# Editing a nanobody against an archaeal helix-turn-helix protein

A helical phenylalanine, offering an aromatic face amid lysine and arginine side chains, was the most distinctive residue of this site. It belonged to the target, a helix-turn-helix type 11 domain-containing protein from unclassified Candidatus Bathyarchaeota, possibly represented here by just one domain. All structures and effects below were computed from models of the interface, not measured.

Target sequence: MSTAKLKKDVLKHLQAKPLSLAELAVVMGLKEKRVFRLLRSLFEGSEIAPLRGPDGARKYRTTTEEEKEAAKKAKEGDEEIDDDEDDEEDE

Starting nanobody sequence: QVQLQESGGGLVQPGGSLRLSCAASGFTISTAAMGWFRQAPGKEREFVAASSSSRGSTNYADSVKGRFTISTDNAKNTVYLQMNSLNSGDTAVYYCAADIFSGGLYPDDDYWSYWGQGTQVTVSS

Predicted starting complex, target first:
Amino acid sequence: MSTAKLKKDVLKHLQAKPLSLAELAVVMGLKEKRVFRLLRSLFEGSEIAPLRGPDGARKYRTTTEEEKEAAKKAKEGDEEIDDDEDDEEDE
Amino acid sequence: QVQLQESGGGLVQPGGSLRLSCAASGFTISTAAMGWFRQAPGKEREFVAASSSSRGSTNYADSVKGRFTISTDNAKNTVYLQMNSLNSGDTAVYYCAADIFSGGLYPDDDYWSYWGQGTQVTVSS
């Protein structure tokens, strides 16, 4: 019902394993557009990050505490740290 | 910061061709879905075409299938829309859009987070 509760449910599912938009929609019993908005909000809050799936389809994972801390430092403005190195390690 | 810049719009005669370009910065188009939408005066913005390099797939609106082709040049970080057999119904402002989050080829413009300023295409009668 509430957006905050649905976001927690998304994170709970993603903590178990990475899932795509379509997979989350099925598991949660929600329309893809609604799940898309939840994921976008979580992404903007640095709570999730994308993964490249085996067929090029995008999956999502929860972010690490290090990633959350890096995002906080970037917002402080003393040093410009724009680093998200997880994607570079997928080669 | 993500930016999209369209170019290549203009005036063209019916039956003519035009190629639109959209230069992207702030992300790599090979990891995104890239799309084209258009808006004619007094009408809602409508889907034209989308592609995903990572999925090797495209999606076209029925009204442009066989006439329009979306393509990319990953080295230039640029997406194109080749428009052939143009008619007056194609007159509109054309917008480039990007979905860097899901990578889906959705016809619904709510799925697209980043937009260019638009380029005018006018098919003269």

Numbering ran sequentially along each chain, without an antibody scheme. That phenylalanine, target F36, was initially touched by binder F101, S102 and Y111 in CDR3, while binder D108 and D110 paired with nearby positive charges. Each trial edited the binder in the best design so far, called the template.

## Trial 1: S54E and F101L

When S54E and F101L were introduced, predicted binding improved. In CDR2, serine had only grazed target R52, whereas glutamate lay against it and formed a salt bridge with target R58. In CDR3, leucine kept phenylalanine's place among target F36, L39, R40, F43 and Y60, retained the backbone hydrogen bond to R58 and added one to Y60. Charge pairing, a better hydrophobic fit or both may have helped. Both edits were carried forward.

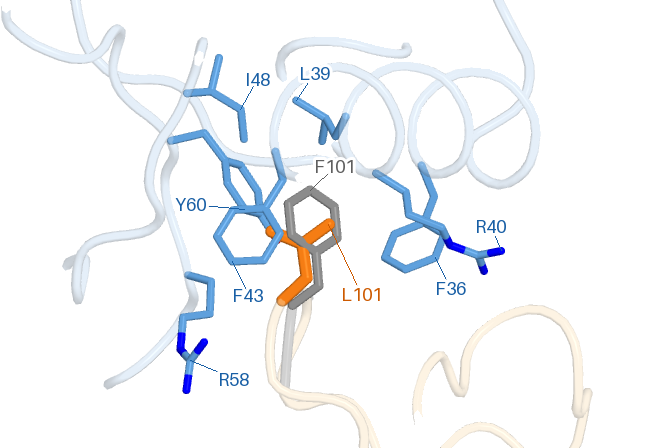
F101L among target F36, L39, F43 and Y60, with the old side chain gray, the new one orange and target residues blue. Only one of the repeated predictions is pictured each time, with dashes for its possible hydrogen bonds; the text follows the consensus of the predictions, so the two can differ.

## Trial 2: E54D and L101Y

For E54D with L101Y, the computed verdict was a loss. The complex could not be modelled reliably, leaving the new contacts unknown. The shorter aspartate may have fallen short of target R58, or the larger tyrosine may have suited leucine's pocket poorly. The template stood.

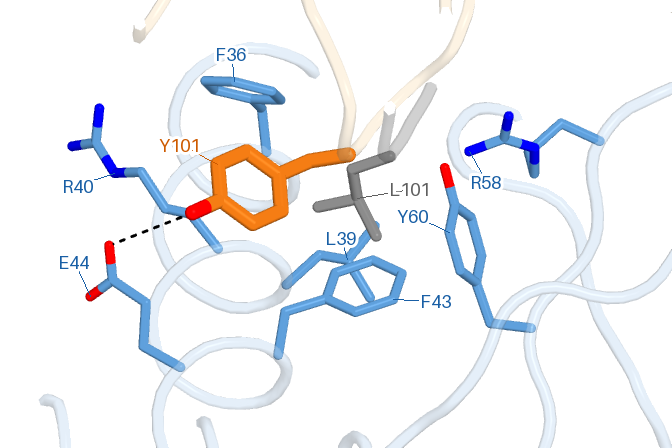
L101Y with target F36, L39, R40, F43 and Y60.

## Trial 3: R55T

R55T gave a binder predicted to be on par with the template. The CDR2 arginine had brushed target G56 and A57, and threonine brushed only G56, so there was apparently little to lose in this template. Arginine was retained.

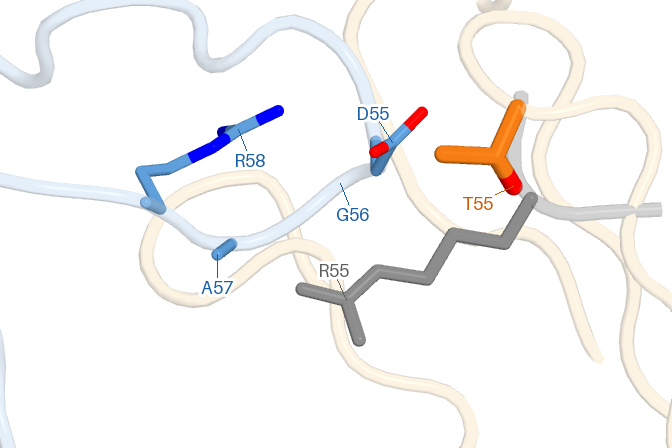
R55T beside target G56 and A57.

## Trial 4: E54W and D110W

Judged against the template, E54W and D110W conferred greatly diminished predicted binding. No dependable pose emerged. Binder E54 had paired with target R58, and binder D110 with target K33 and R37. Bulky, neutral tryptophans could not replace those salt bridges, a plausible reason for the decline. Neither was kept.

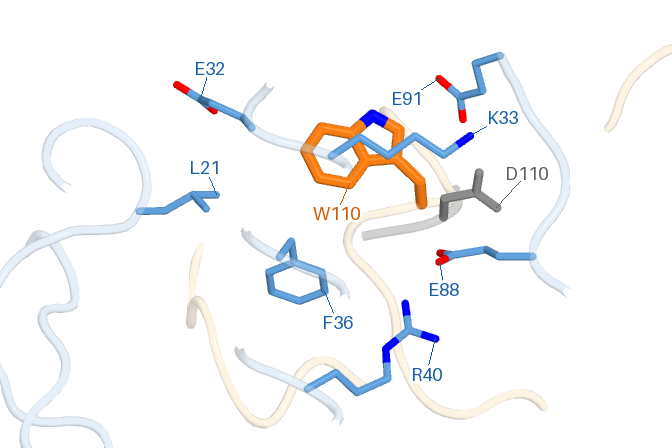
D110W with target K33, F36 and R40.

## Trial 5: L101P and Y114L

L101P with Y114L was expected to weaken binding severely. The binder's placement became uncertain. Its Y114 had made no lasting target contact, so suspicion fell on proline, which restricts the backbone and lacks the amide hydrogen that leucine could donate. The pair was discarded without separating the effects.

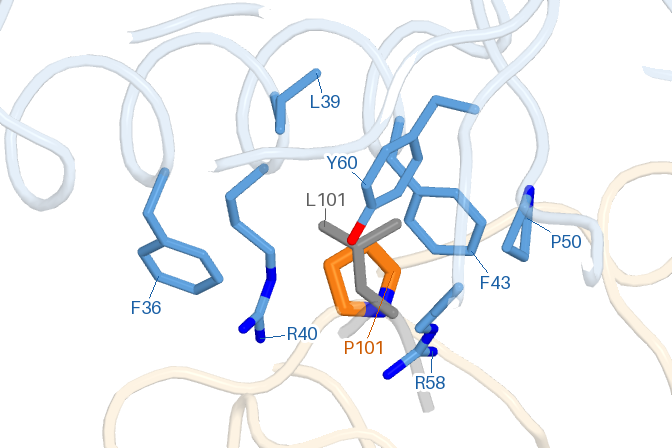
L101P with target F36, L39, F43, R58 and Y60.

## Trial 6: S102R

When S102R was introduced, predicted binding declined sharply. Serine had rested against target F36, but the arginine variant yielded no trustworthy arrangement. A long, positive side chain may have been hard to accommodate on this already basic surface. Serine stayed.

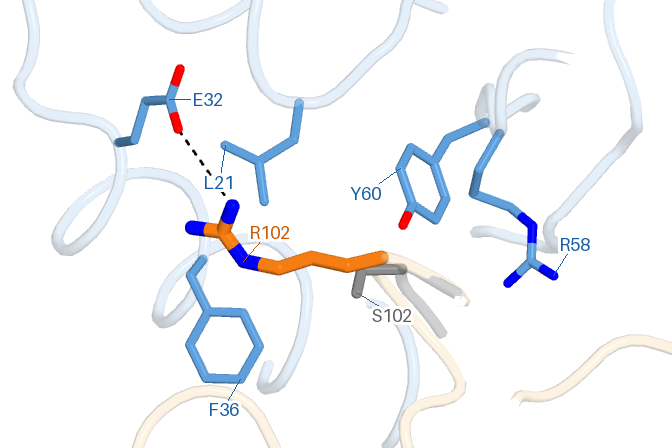
S102R with target F36, R58 and Y60.

## Trial 7: Y114E

The computed verdict on Y114E was neutral. Neither tyrosine nor glutamate at this CDR3 position touched the target consistently, suggesting that added negative charge offered little without a partner in reach. The template was unchanged.

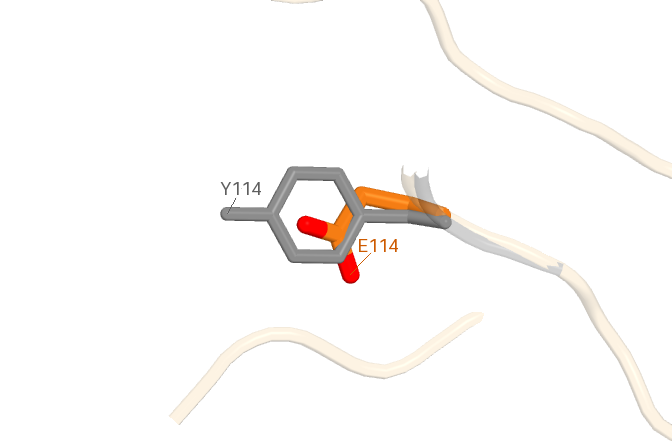
Y114E, with the old binder laid onto the new pose and no target residue close enough to draw.

## Trial 8: L101K and Y111F

L101K with Y111F gave a binder predicted to be much looser than the template. Its pose was unresolved. Lysine would have brought a positive charge into leucine's hydrophobic seat near target R40 and R58, while Y111F removed a hydroxyl from the ring lying against target K33 and F36. The charge seemed the likelier problem, but both edits were dropped together.

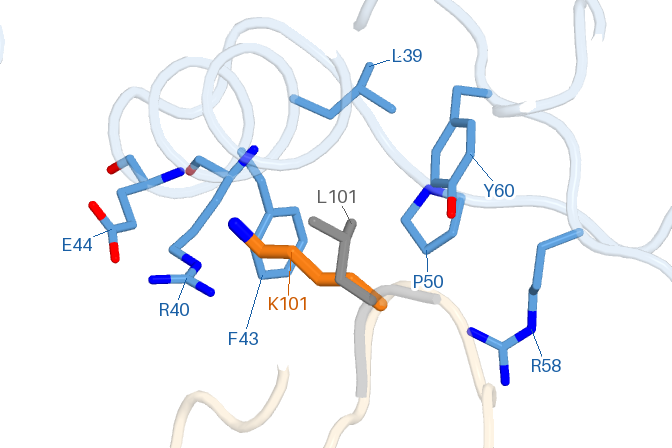
L101K laid onto the earlier design's pose, with target L39, R40, F43, R58 and Y60.

## Trial 9: D110E

Judged against the template, D110E conferred improved predicted binding. Like aspartate, glutamate lay against target K33 and formed salt bridges with K33 and R37, although the backbone hydrogen bond to target R40 disappeared. The contacts alone did not explain the gain; the longer side chain perhaps reached its partners with less strain. E110 joined the template.

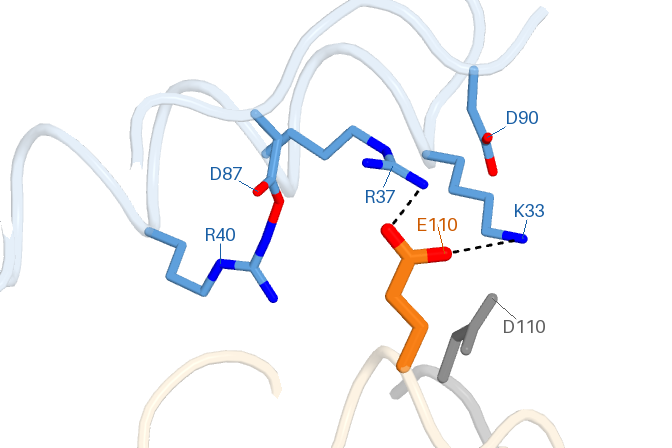
D110E with target K33, R37 and R40.

## Trial 10: S102N

S102N was expected to weaken binding substantially. Serine's contact with target F36 gave way to a complex too uncertain to interpret. The contacts did not explain why a modestly larger polar residue fared so poorly in this template, and the edit was set aside.

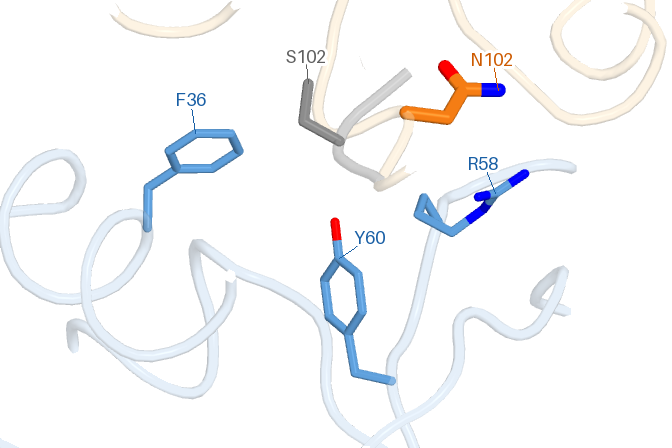
S102N with target F36, R58 and Y60.

## Trial 11: I100N and S113L

When I100N and S113L were introduced into CDR3, predicted binding improved. Asparagine preserved isoleucine's contact with target F43 and its backbone hydrogen bond to target R58. Serine 113 had made no persistent contact, whereas leucine nestled against target F36, R40 and F43 and formed a backbone hydrogen bond with R40. Wider hydrophobic coverage offered an explanation, though neither edit was isolated. Both were carried forward.

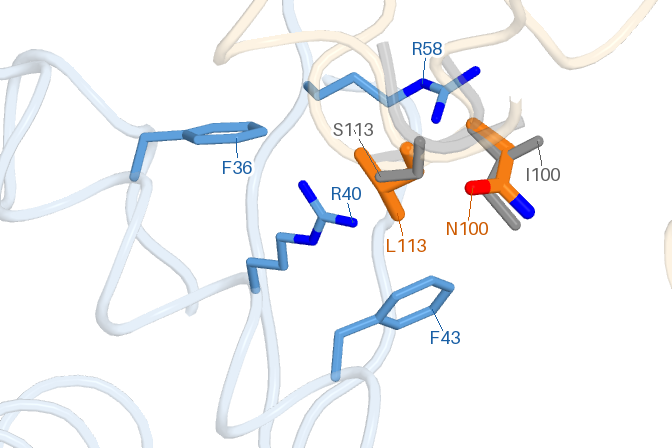
I100N and S113L with target F36, R40, F43 and R58.

## Trial 12: E54S and N100I

For E54S with N100I, both returns to starting residues, the computed verdict was a large loss. Serine gave up glutamate's salt bridge to target R58 and backbone hydrogen bond to target R52, leaving only a glancing touch on R52. Isoleucine matched asparagine's contacts. Elsewhere, binder E110 lost its packing against target K33, and binder L113 its hydrogen bond to target R40. At least one of E54 and N100 therefore seemed to support the wider interface, and both stayed.

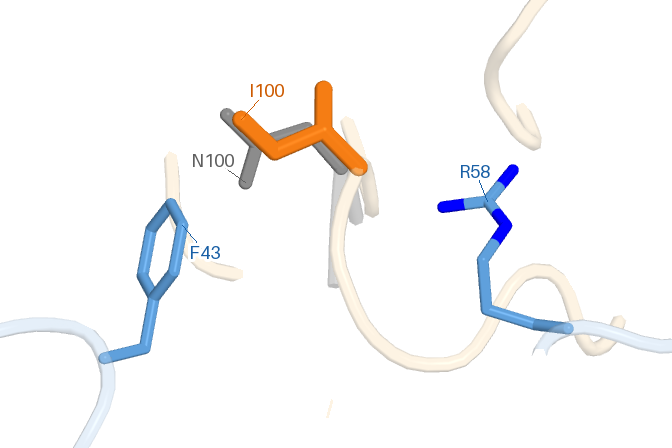
N100I with target F43 and R58.

## Trial 13: L101D

L101D gave a binder predicted to be far looser than the template. No credible pose remained. Leucine had sat among target F36, L39, F43 and Y60, where burying a carboxylate would probably be costly despite the neighbouring arginines. This lone edit supported the need for a nonpolar side chain at 101, and leucine was retained.

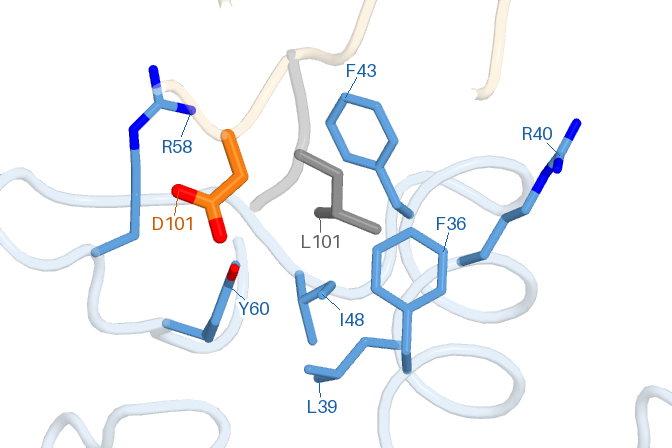
L101D laid onto the earlier design's pose, with target F36, L39, R40, F43 and Y60.

## Trial 14: S102N

Judged against the current template, S102N conferred improved predicted binding. Asparagine kept serine's contact with target F36 and added a hydrogen bond to target Y60. In CDR2, binder E54 gained a salt bridge to target R52, and binder R55 a hydrogen bond to the backbone of target G56. The same edit had fared badly in trial 10, so the intervening I100N and S113L may have positioned the loop to accept it. N102 was carried forward.

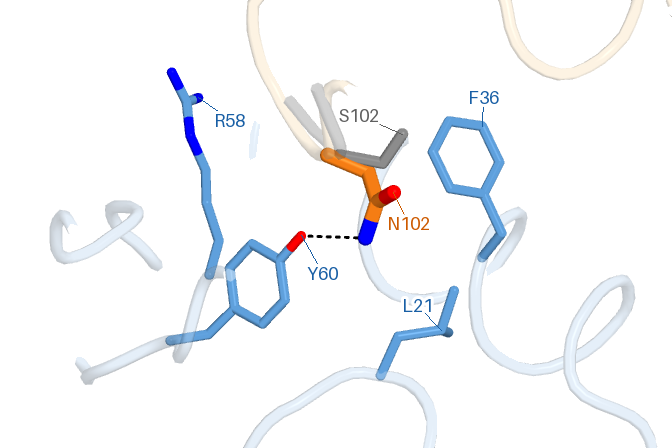
S102N with target L21, F36, R58 and Y60.

## Trial 15: N100R

N100R was expected to weaken binding. Arginine preserved the backbone hydrogen bond to target R58 but lost asparagine's contact with target F43. That loss, perhaps compounded by repulsion from R58, could account for the decline. Asparagine stayed.

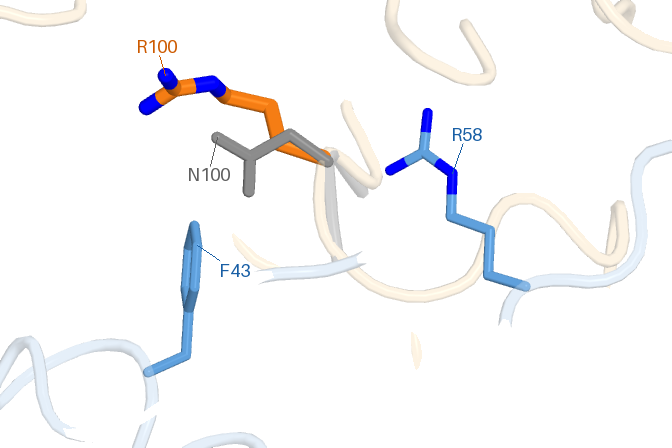
N100R with target F43 and R58.

## Trial 16: L101Y and Y106H

When L101Y and Y106H were introduced, predicted binding fell steeply. The model gave no reliable placement. Binder Y106 had only skimmed target L21 and E32, whereas L101 was central. Phenylalanine had fitted at 101 initially, so tyrosine's hydroxyl was a possible culprit, though histidine's effect remained unknown. Neither edit was kept.

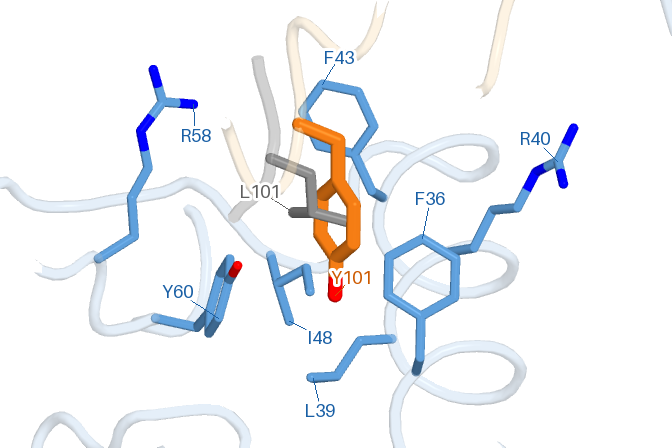
L101Y with target F36, L39, F43, I48 and Y60.

## Trial 17: D99Y and L101Y

The computed verdict on D99Y with L101Y was a large loss. Again the pose was uncertain. Binder D99 had touched target F36 only lightly, but two new aromatic rings may have crowded CDR3. Every variant with Y101 had fared worse, although always with a second edit. The template stood.

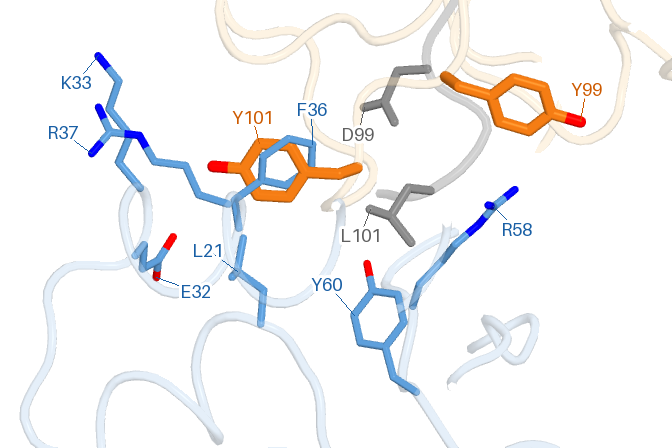
D99Y and L101Y laid onto the earlier design's pose, with target K33, F36, R58 and Y60.

## Trial 18: R55T

R55T gave a binder predicted to be looser than the template. Arginine now lay against target G56 and hydrogen-bonded to its backbone, while threonine merely grazed it. That bond had been absent in trial 3, which probably explained why the same edit had been neutral then. Arginine was retained.

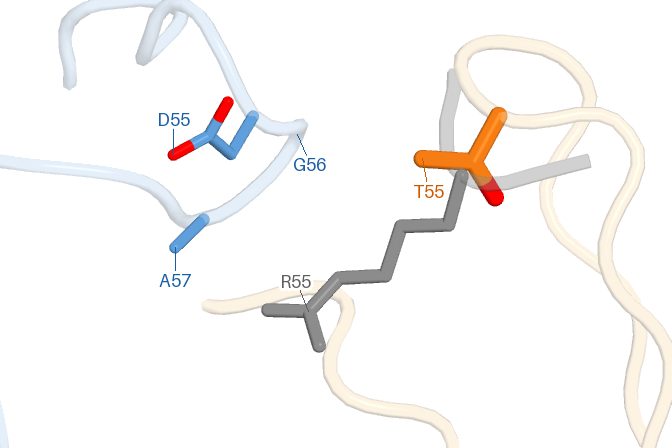
R55T beside target D55, G56 and A57.

## Trial 19: D99G and L101I

Judged against the template, D99G and L101I conferred much weaker predicted binding. No convincing complex was obtained. Glycine may have made CDR3 too flexible, or isoleucine, which branches nearer the backbone, may have fitted poorly where leucine met target F36, L39 and F43. Both were discarded.

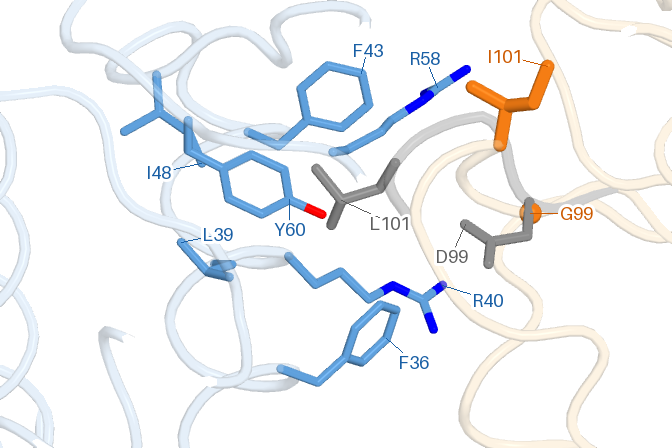
D99G and L101I laid onto the earlier design's pose, with target F36, L39, F43 and Y60.

## The final design and the target's preferences

The best design came from trial 14 and carried S54E, I100N, F101L, S102N, D110E and S113L. Its interface was modelled with confidence, and its predicted binding was far better than that of the starting nanobody.

Final nanobody sequence: QVQLQESGGGLVQPGGSLRLSCAASGFTISTAAMGWFRQAPGKEREFVAASSSERGSTNYADSVKGRFTISTDNAKNTVYLQMNSLNSGDTAVYYCAADNLNGGLYPDDEYWLYWGQGTQVTVSS

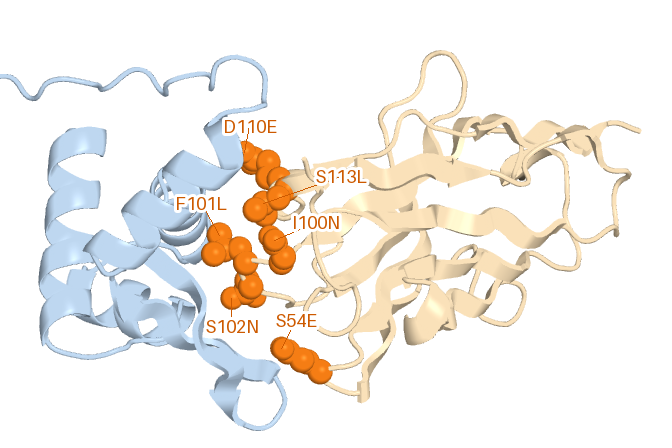
The final complex, with the target pale blue, the binder pale orange and side chains that differ from the start as orange spheres.

The predictions favored a hydrophobic centre with acidic flanks. Binder L101 sat among target F36, L39, R40, F43 and Y60, with L113 and Y111 extending the coverage of F36. Binder E54 paired with target R52 and R58, D108 with target K33, and E110, preferred over aspartate, with K33 and R37. Backbone hydrogen bonds tied binder T31, N100 and L101 to target R58.

Compact, neutral asparagines were favored at binder positions 100 and 102, the latter reaching target Y60 and helping only once N100 and L113 were present. Binder R55 seemed to matter once it bonded to target G56.

The predictions argued against aspartate at binder position 101 and arginine at 100 or 102. Less certainly, since those edits came in pairs, they discouraged tyrosine, proline, lysine or isoleucine at 101, replacing D99, and removing the acids at 54 and 110.